# Substitutions in a nanobody against a VOC domain-containing protein

The target is a VOC domain-containing protein from Pseudomonadota: MEADEKINYLELPAKDLAAIKRFYQDAFDWQFVDYGDEYCAFNDGAINGGFYQADIRSSYQSGGALIVLYSKQLEQTAAKVLNHGGTIVKAIFTFPGGRRFHFSDPNGNELAVWSDK

The starting nanobody, numbered sequentially along its chain: DVQLVESGGGLVQAGGSLRLSCAASGFTLSDYLMYWGRQAPGKGREWVSGILTDGDIIAYASSVKGRFTISRDNAKNTLYLQMNNLKPEDTALYYCVKQEEVSEEDYSPENDGFYWGQGTQVTVSS

Co-folded model of the target and the binder:
Amino acid sequence: MEADEKINYLELPAKDLAAIKRFYQDAFDWQFVDYGDEYCAFNDGAINGGFYQADIRSSYQSGGALIVLYSKQLEQTAAKVLNHGGTIVKAIFTFPGGRRFHFSDPNGNELAVWSDK
Amino acid sequence: DVQLVESGGGLVQAGGSLRLSCAASGFTLSDYLMYWGRQAPGKGREWVSGILTDGDIIAYASSVKGRFTISRDNAKNTLYLQMNNLKPEDTALYYCVKQEEVSEEDYSPENDGFYWGQGTQVTVSS
């Protein structure tokens, strides 16, 4: 049952859908279903989303919504990002509730990962 | 004072090997995330490899995986990058990089949580 009027679906652009699928599959075990050549849907085990083909990127600096993942082992997650073709754009920093870093996926979309560990 | 001093760069023929060293002072190297980064002529900086504090996790950029090996010697407070089967596209200024522990309030574009050394030049001829 869908929760009425709650955040339900996330969409991000990607120029190269095959490359973006490989990154999120390999780094984070996201599951994908293709809908033609210009769209693929994903599920990360918690939320559904999709990538639409476009020659643009989601940027936190430009006011885009920041998708923030949770990790029990923040440093291991940073290594996965690096190993699978992402880049670290903000190193791990502390805040009162925990630690966080920001990364860029192969399309240049900026996301973050946080941990309370 | 934190210092990172890279050495071991030079001119090498394609297919050759080099070993880079990074002597760390002012901190215990094993307490921090450490990286190698590089900057090719006319290009931005890119990450090459990283080694995490617990020693169980080592990361490599796909362009160097299988050819480069990051390691450290905690007794000497030194980080290493063994580079084998070098290619002309590996030509770059190579940096030792320490992850700083910054609070969110101290973060800025000028304090992005990374401390970079001075770099050592690697030039790979065809």
């Amino acid at each position: 049952m869908e929760a009425d009027e709650k955040i339900n679906y996330l969409e991000l652009p990607a120029k190269d859908l095959a490359a973006i699928k490989r990154f999120y599959q390999d780094a984070f075990d996201w599951q994908f279903v293709d809908y033609g050549d210009e769209y693929c849907a994903f599920n990360d085990g918690a939320i559904n989303g999709g990538f639409y083909q476009a020659d643009i990127r989601s940027s936190y600096q430009s006011g885009g919504a920041l998708i923030v993942l949770y990790s029990k082992q923040l440093e291991q997650t940073a290594a996965k990002v690096l190993n699978h073709g992402g880049t670290i754009v903000k190193a791990i920093f502390t805040f009162p509730g925990g630690r966080r870093f920001h990364f860029s996926d192969p399309n240049g979309n900026e996301l973050a990962v946080w941990s309370d560990k | 004072d934190v210092q990172l001093v890279e050495s071991g760069g030079g001119l090498v023929q394609a297919g050759g090997s080099l070993r880079l060293s990074c002597a760390a002072s002012g901190f215990t190297l094993s307490d921090y995330l450490m990286y190698w980064g590089r900057q090719a002529p006319g290009k931005g900086r890119e990450w090459v490899s990283g080694i995490l504090t617990d020693g169980d996790i080592i990361a490599y950029a796909s362009s160097v995986k299988g050819r480069f090996t990051i390691s450290r010697d905690n007794a000497k407070n030194t980080l290493y990058l063994q580079m084998n089967n070098l290619k002309p596209e590996d030509t770059a200024l190579y940096y030792c990089v320490k992850q700083e522990e910054v609070s969110e309030e101290d973060y800025s574009p000028e304090n992005d949580g990374f401390y970079w050394g001075q770099g050592t030049q690697v030039t790979v001829s065809s």

All complexes described here are computer models, and every binding outcome is a prediction rather than a measurement.

## Isoleucine 58 to asparagine, alanine 59 to isoleucine, glutamate 104 to aspartate, phenylalanine 114 to serine

In the binder's framework, Ile58 grazes target Asn83, and Ala59 meets target Ala79 and Leu82. In its CDR3 loop, Glu104 lies against target Phe93 and Phe95, and Phe114 against target Ile88 and Ala91. Predicted affinity is lower with all four replaced. The mutant cannot be placed reliably; lost aromatic packing is one possible cause.

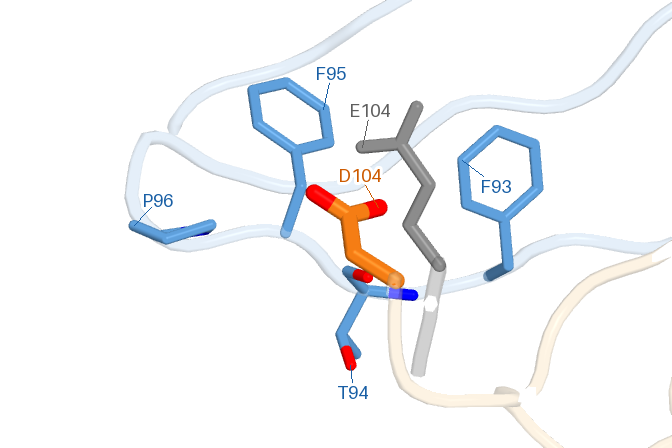
Glutamate 104 to aspartate, overlaid on the earlier pose near target Phe93 and Phe95, with the old side chain gray, the new orange and the target blue. Only one of the repeated predictions is pictured each time, with dashes for its possible hydrogen bonds; some don't hold up in repeat predictions, and the text doesn't count them.

## Alanine 59 to methionine, glycine 113 to valine

Binder Ala59 faces the target helix at Ala79 and Leu82, while Gly113 in CDR3 brushes target Ala91. Computed binding goes down when both are enlarged. No dependable complex emerges, perhaps because one site lacks room.

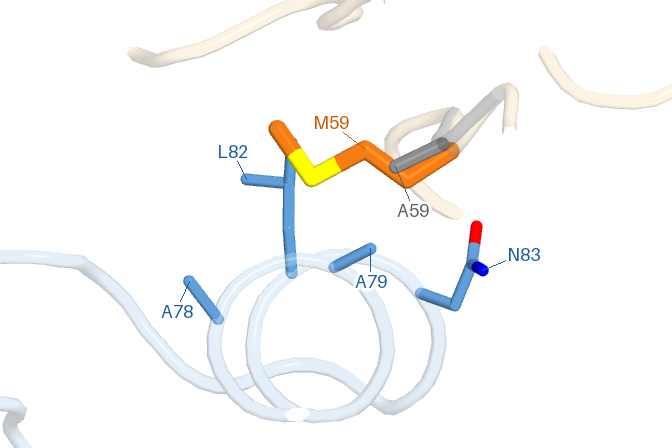
Alanine 59 to methionine, overlaid on the earlier pose beside target Ala79 and Leu82.

## Valine 102 to leucine, tyrosine 107 to glutamate

In CDR3, Val102 touches target Phe93 and shares a backbone hydrogen bond with target Thr94, while Tyr107 rests on target Lys90. This mutant has lower predicted affinity. Its placement is uncertain, but a potential charge pair with the lysine may be a poor exchange for a ring against its hydrocarbon stem.

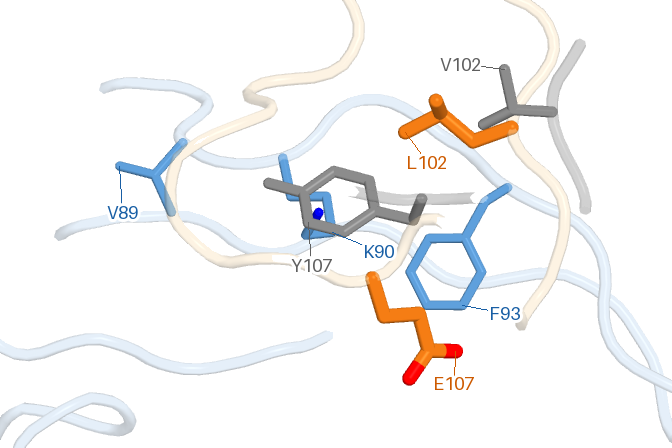
Valine 102 to leucine and tyrosine 107 to glutamate, with target Lys90 and Phe93.

## Isoleucine 57 to asparagine, glutamate 104 to methionine

Ile57 in CDR2 contacts target Gln76, and binder Glu104 meets target Phe93 and Phe95. Predicted affinity is about unchanged, so the starting nanobody remains the working design. Both replacements keep their partners, and the backbone bond from position 104 to target Thr94 survives, suggesting that the charge is dispensable.

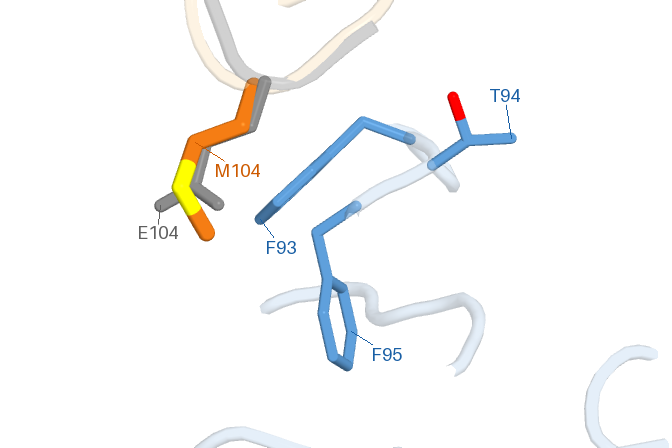
Glutamate 104 to methionine, with target Phe93, Thr94 and Phe95.

## Valine 102 to threonine, tyrosine 107 to valine

These substitutions revisit the CDR3 contacts with target Phe93 and Lys90. Computed binding goes down, and the binder's orientation is unresolved. Either a hydroxyl beside the phenylalanine or the missing tyrosine ring could be responsible.

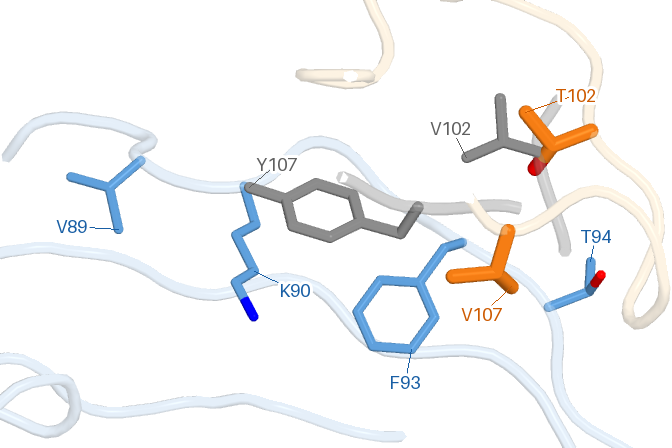
Valine 102 to threonine and tyrosine 107 to valine, overlaid on the earlier pose near target Lys90 and Phe93.

## Serine 108 to asparagine

Ser108 in CDR3 has no persistent partner on the target. With asparagine, predicted affinity is higher, and this mutant becomes the working design. Asn108 makes no lasting contact either, so the contacts leave the gain unexplained.

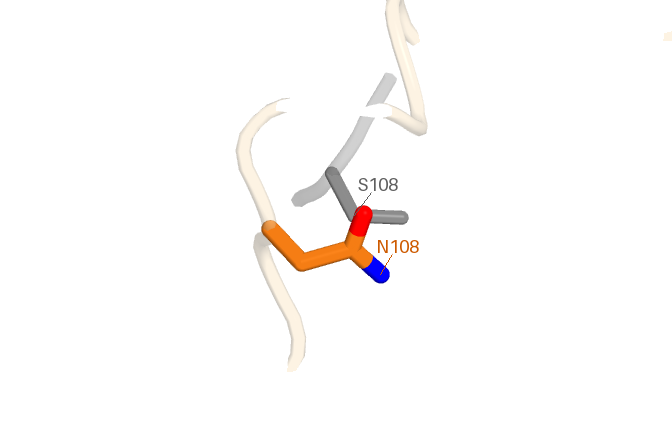
Serine 108 to asparagine, with no target residue near enough to draw.

## Leucine 52 to valine, phenylalanine 114 to tyrosine

In the working design, Leu52 of CDR2 covers target Ala78 and Ala79, and binder Phe114 meets target Ile88, Lys90 and Ala91. Computed binding goes down sharply. With no trustworthy model of the complex, the cause is conjecture: valine may fall short of the helix, or the added hydroxyl may fit poorly in a largely nonpolar site.

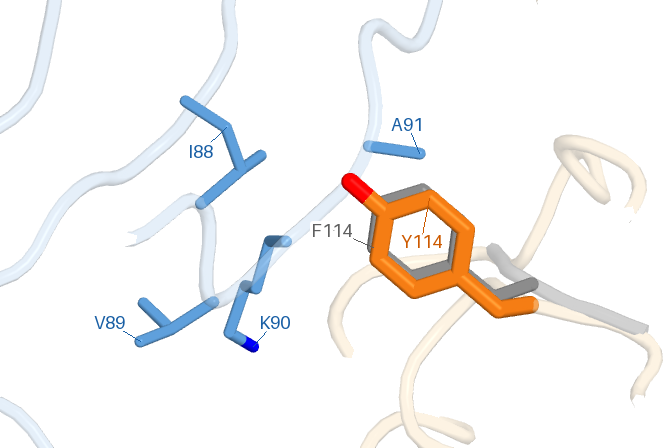
Phenylalanine 114 to tyrosine, overlaid on the earlier pose beside target Ile88, Lys90 and Ala91.

## Glycine 55 to aspartate, valine 102 to tryptophan, glutamate 104 to methionine, proline 109 to glutamate

Gly55 in CDR2 and Pro109 in CDR3 lack regular target contacts. Binder Val102 and Glu104 pair with the backbone of target Thr94, and Glu104 also touches target Phe95. Predicted affinity is higher, and all four substitutions enter the working design.

Trp102 spreads across target Lys90, Ala91 and Phe93 and hydrogen-bonds to the backbone of Ala91 and Ile92. Met104 contacts target Phe93 and Phe95, and both Thr94 bonds persist. Glu109 hydrogen-bonds to target Gln61, while the backbones of binder residues 108, 109 and 111 engage target Lys90. Asp55 finds no stable partner. The broad indole plausibly contributes, although this mutant cannot apportion credit.

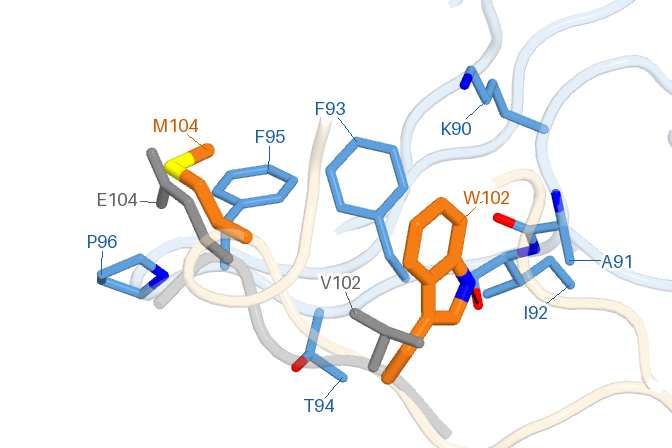
Valine 102 to tryptophan and glutamate 104 to methionine, along target Lys90 through Pro96.

## Leucine 52 to arginine

Binder Leu52 now lies against target Glu75. Arginine makes predicted affinity much lower, leaving no well-defined complex. Despite the nearby acid, a long, charged side chain probably suits this helix face less than a compact hydrophobic one.

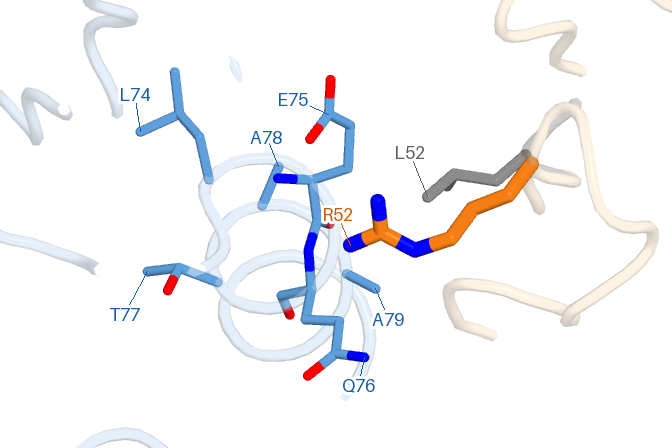
Leucine 52 to arginine, overlaid on the earlier pose near target Glu75, Ala78 and Ala79.

## Tryptophan 102 to threonine

Binder Trp102 combines packing and hydrogen bonds along target Lys90 through Thr94. On its replacement, computed binding goes down steeply. Thr102 retains only hydrogen bonds from its backbone to Thr94; elsewhere, binder Tyr35 leaves target Leu82, and binder Glu109 loses its bond to target Lys90. This single substitution suggests that the indole also steadies the wider interface.

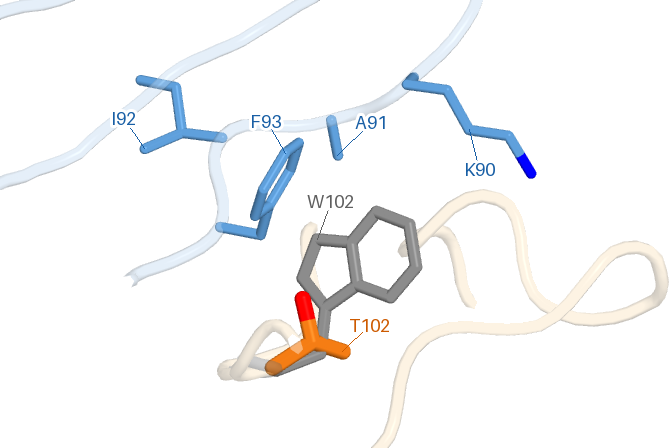
Tryptophan 102 to threonine, with target Lys90 through Phe93.

## Tyrosine 35 to alanine, serine 103 to alanine, asparagine 108 to threonine, asparagine 111 to glycine

Tyr35 in CDR1 touches target Leu82. In CDR3, Ser103 meets target Thr94, and both asparagines bond through their backbones to target Lys90. Predicted affinity is far lower for this mutant, whose binding mode is unclear. Lost tyrosine packing or a more flexible loop could contribute.

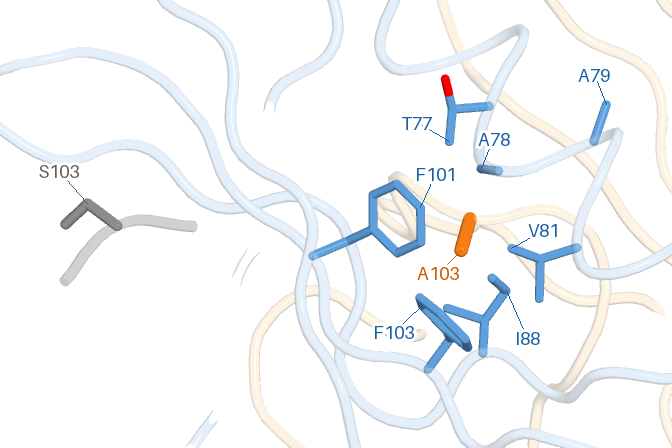
Serine 103 to alanine, overlaid on the earlier pose, with target residues including Ala78, Val81 and Ile88.

## Leucine 33 to alanine, isoleucine 57 to valine

Leu33 in CDR1 and Ile57 in CDR2 meet the target helix at Glu75 and Gln76, respectively. Computed binding goes up greatly, and the working design takes both substitutions.

Ala33 gives up its contact, whereas Val57 stays on Gln76. Binder Leu52 gains contact with target Ala78, and binder Thr53 with target Glu75. Less bulk may let CDR2 settle against the helix, though the two substitutions' effects cannot be separated.

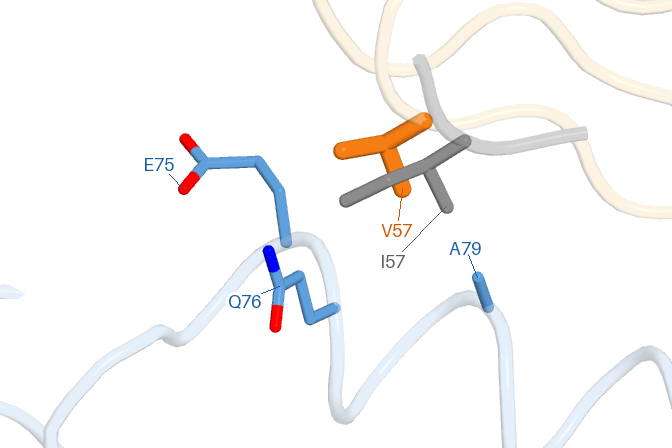
Isoleucine 57 to valine, with target Glu75, Gln76 and Ala79.

## Tryptophan 102 to valine, serine 103 to glutamate

Binder Trp102 still covers target Lys90, Ala91 and Phe93, while its neighbour Ser103 only skims target Phe93 and Thr94. The pair gives much lower predicted affinity. Val102 keeps just the backbone bond to Thr94, which Glu103 hardly reaches. Binder Tyr35, Trp47 and Tyr107 lose contact with target Leu82, Thr87 and His102, respectively. Given the earlier threonine result, the missing indole is the likelier cause.

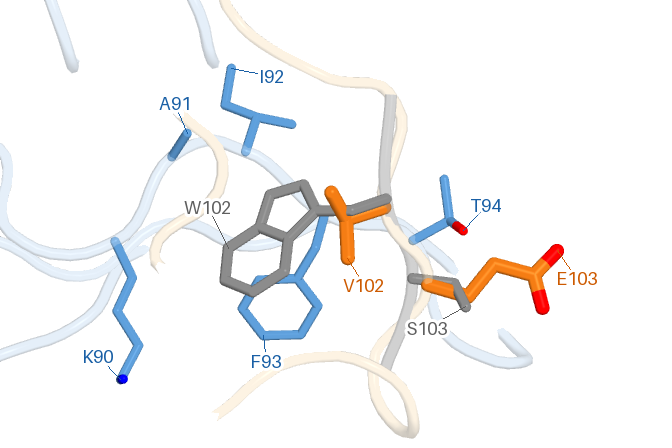
Tryptophan 102 to valine and serine 103 to glutamate, along target Lys90 through Thr94.

## Glutamine 99 to leucine

Gln99 in CDR3 sits against target Ala91. With leucine, computed binding goes down markedly, and no convincing arrangement is found. The alanine contact alone does not explain this; glutamine's reach or polar amide may support the binder's loop.

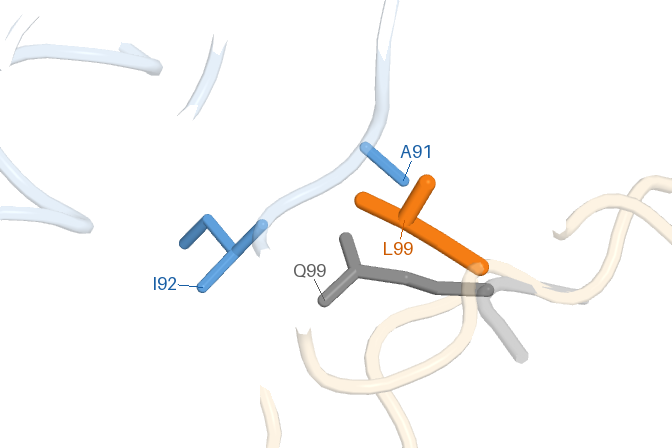
Glutamine 99 to leucine, overlaid on the earlier pose beside target Ala91 and Ile92.

## Phenylalanine 114 to isoleucine

Binder Phe114 rests on target Ile88 and Ala91. Predicted affinity is far lower with isoleucine, and the docking becomes uncertain. Hydrophobicity alone seems insufficient, perhaps because a branched chain cannot fill the space of a flat ring.

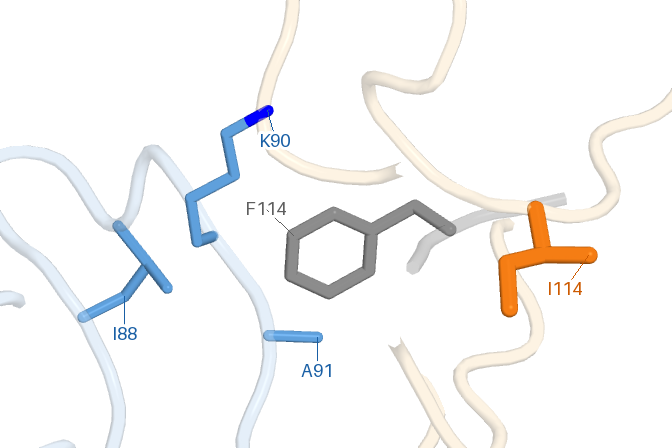
Phenylalanine 114 to isoleucine, overlaid on the earlier pose near target Ile88 and Ala91.

## Isoleucine 58 to lysine, methionine 104 to aspartate

Framework Ile58 lightly contacts target Asn83, and binder Met104 lies against target Phe93 and Phe95. Computed binding goes down substantially, with no secure placement. Aspartate probably offers those rings less hydrocarbon than methionine or glutamate does, but the lysine may also matter.

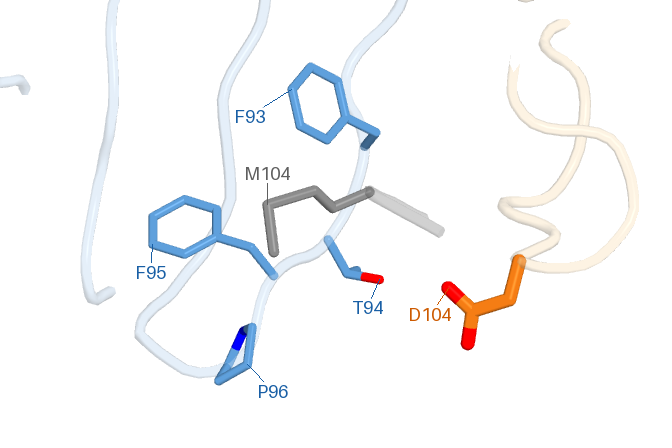
Methionine 104 to aspartate, overlaid on the earlier pose beside target Phe93 and Phe95.

## What the predictions favor

The best design carries Ala33, Asp55, Val57, Trp102, Met104, Asn108 and Glu109, and its predicted affinity is far higher than the starting nanobody's.

Its sequence: DVQLVESGGGLVQAGGSLRLSCAASGFTLSDYAMYWGRQAPGKGREWVSGILTDDDVIAYASSVKGRFTISRDNAKNTLYLQMNNLKPEDTALYYCVKQEEWSMEDYNEENDGFYWGQGTQVTVSS

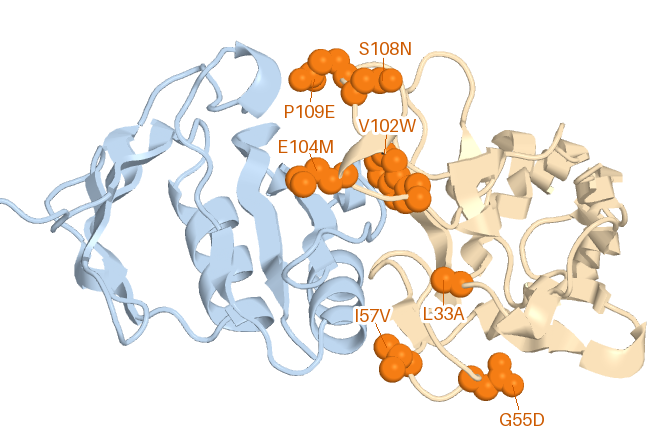
The final complex, with the target pale blue, the binder pale orange and the substituted side chains as orange spheres.

Along target Ile88 through Phe95, the predictions favor a CDR3 that combines backbone hydrogen bonds with broad packing. Single substitutions support tryptophan at binder position 102, phenylalanine at 114, glutamine at 99 and, for unclear reasons, asparagine at 108. Combined substitutions suggest keeping Tyr107 and a long side chain, methionine or glutamate, at 104.

Against the target helix, the models favor leucine at binder position 52 and, more tentatively, small residues at 33, 57 and 59, while binder Tyr35 and Trp47 cover target Leu82. They argue against shrinking Trp102, replacing the ring of Phe114, or placing arginine at 52 or leucine at 99. Aspartate at 104 is also suspect, although it is never tested alone.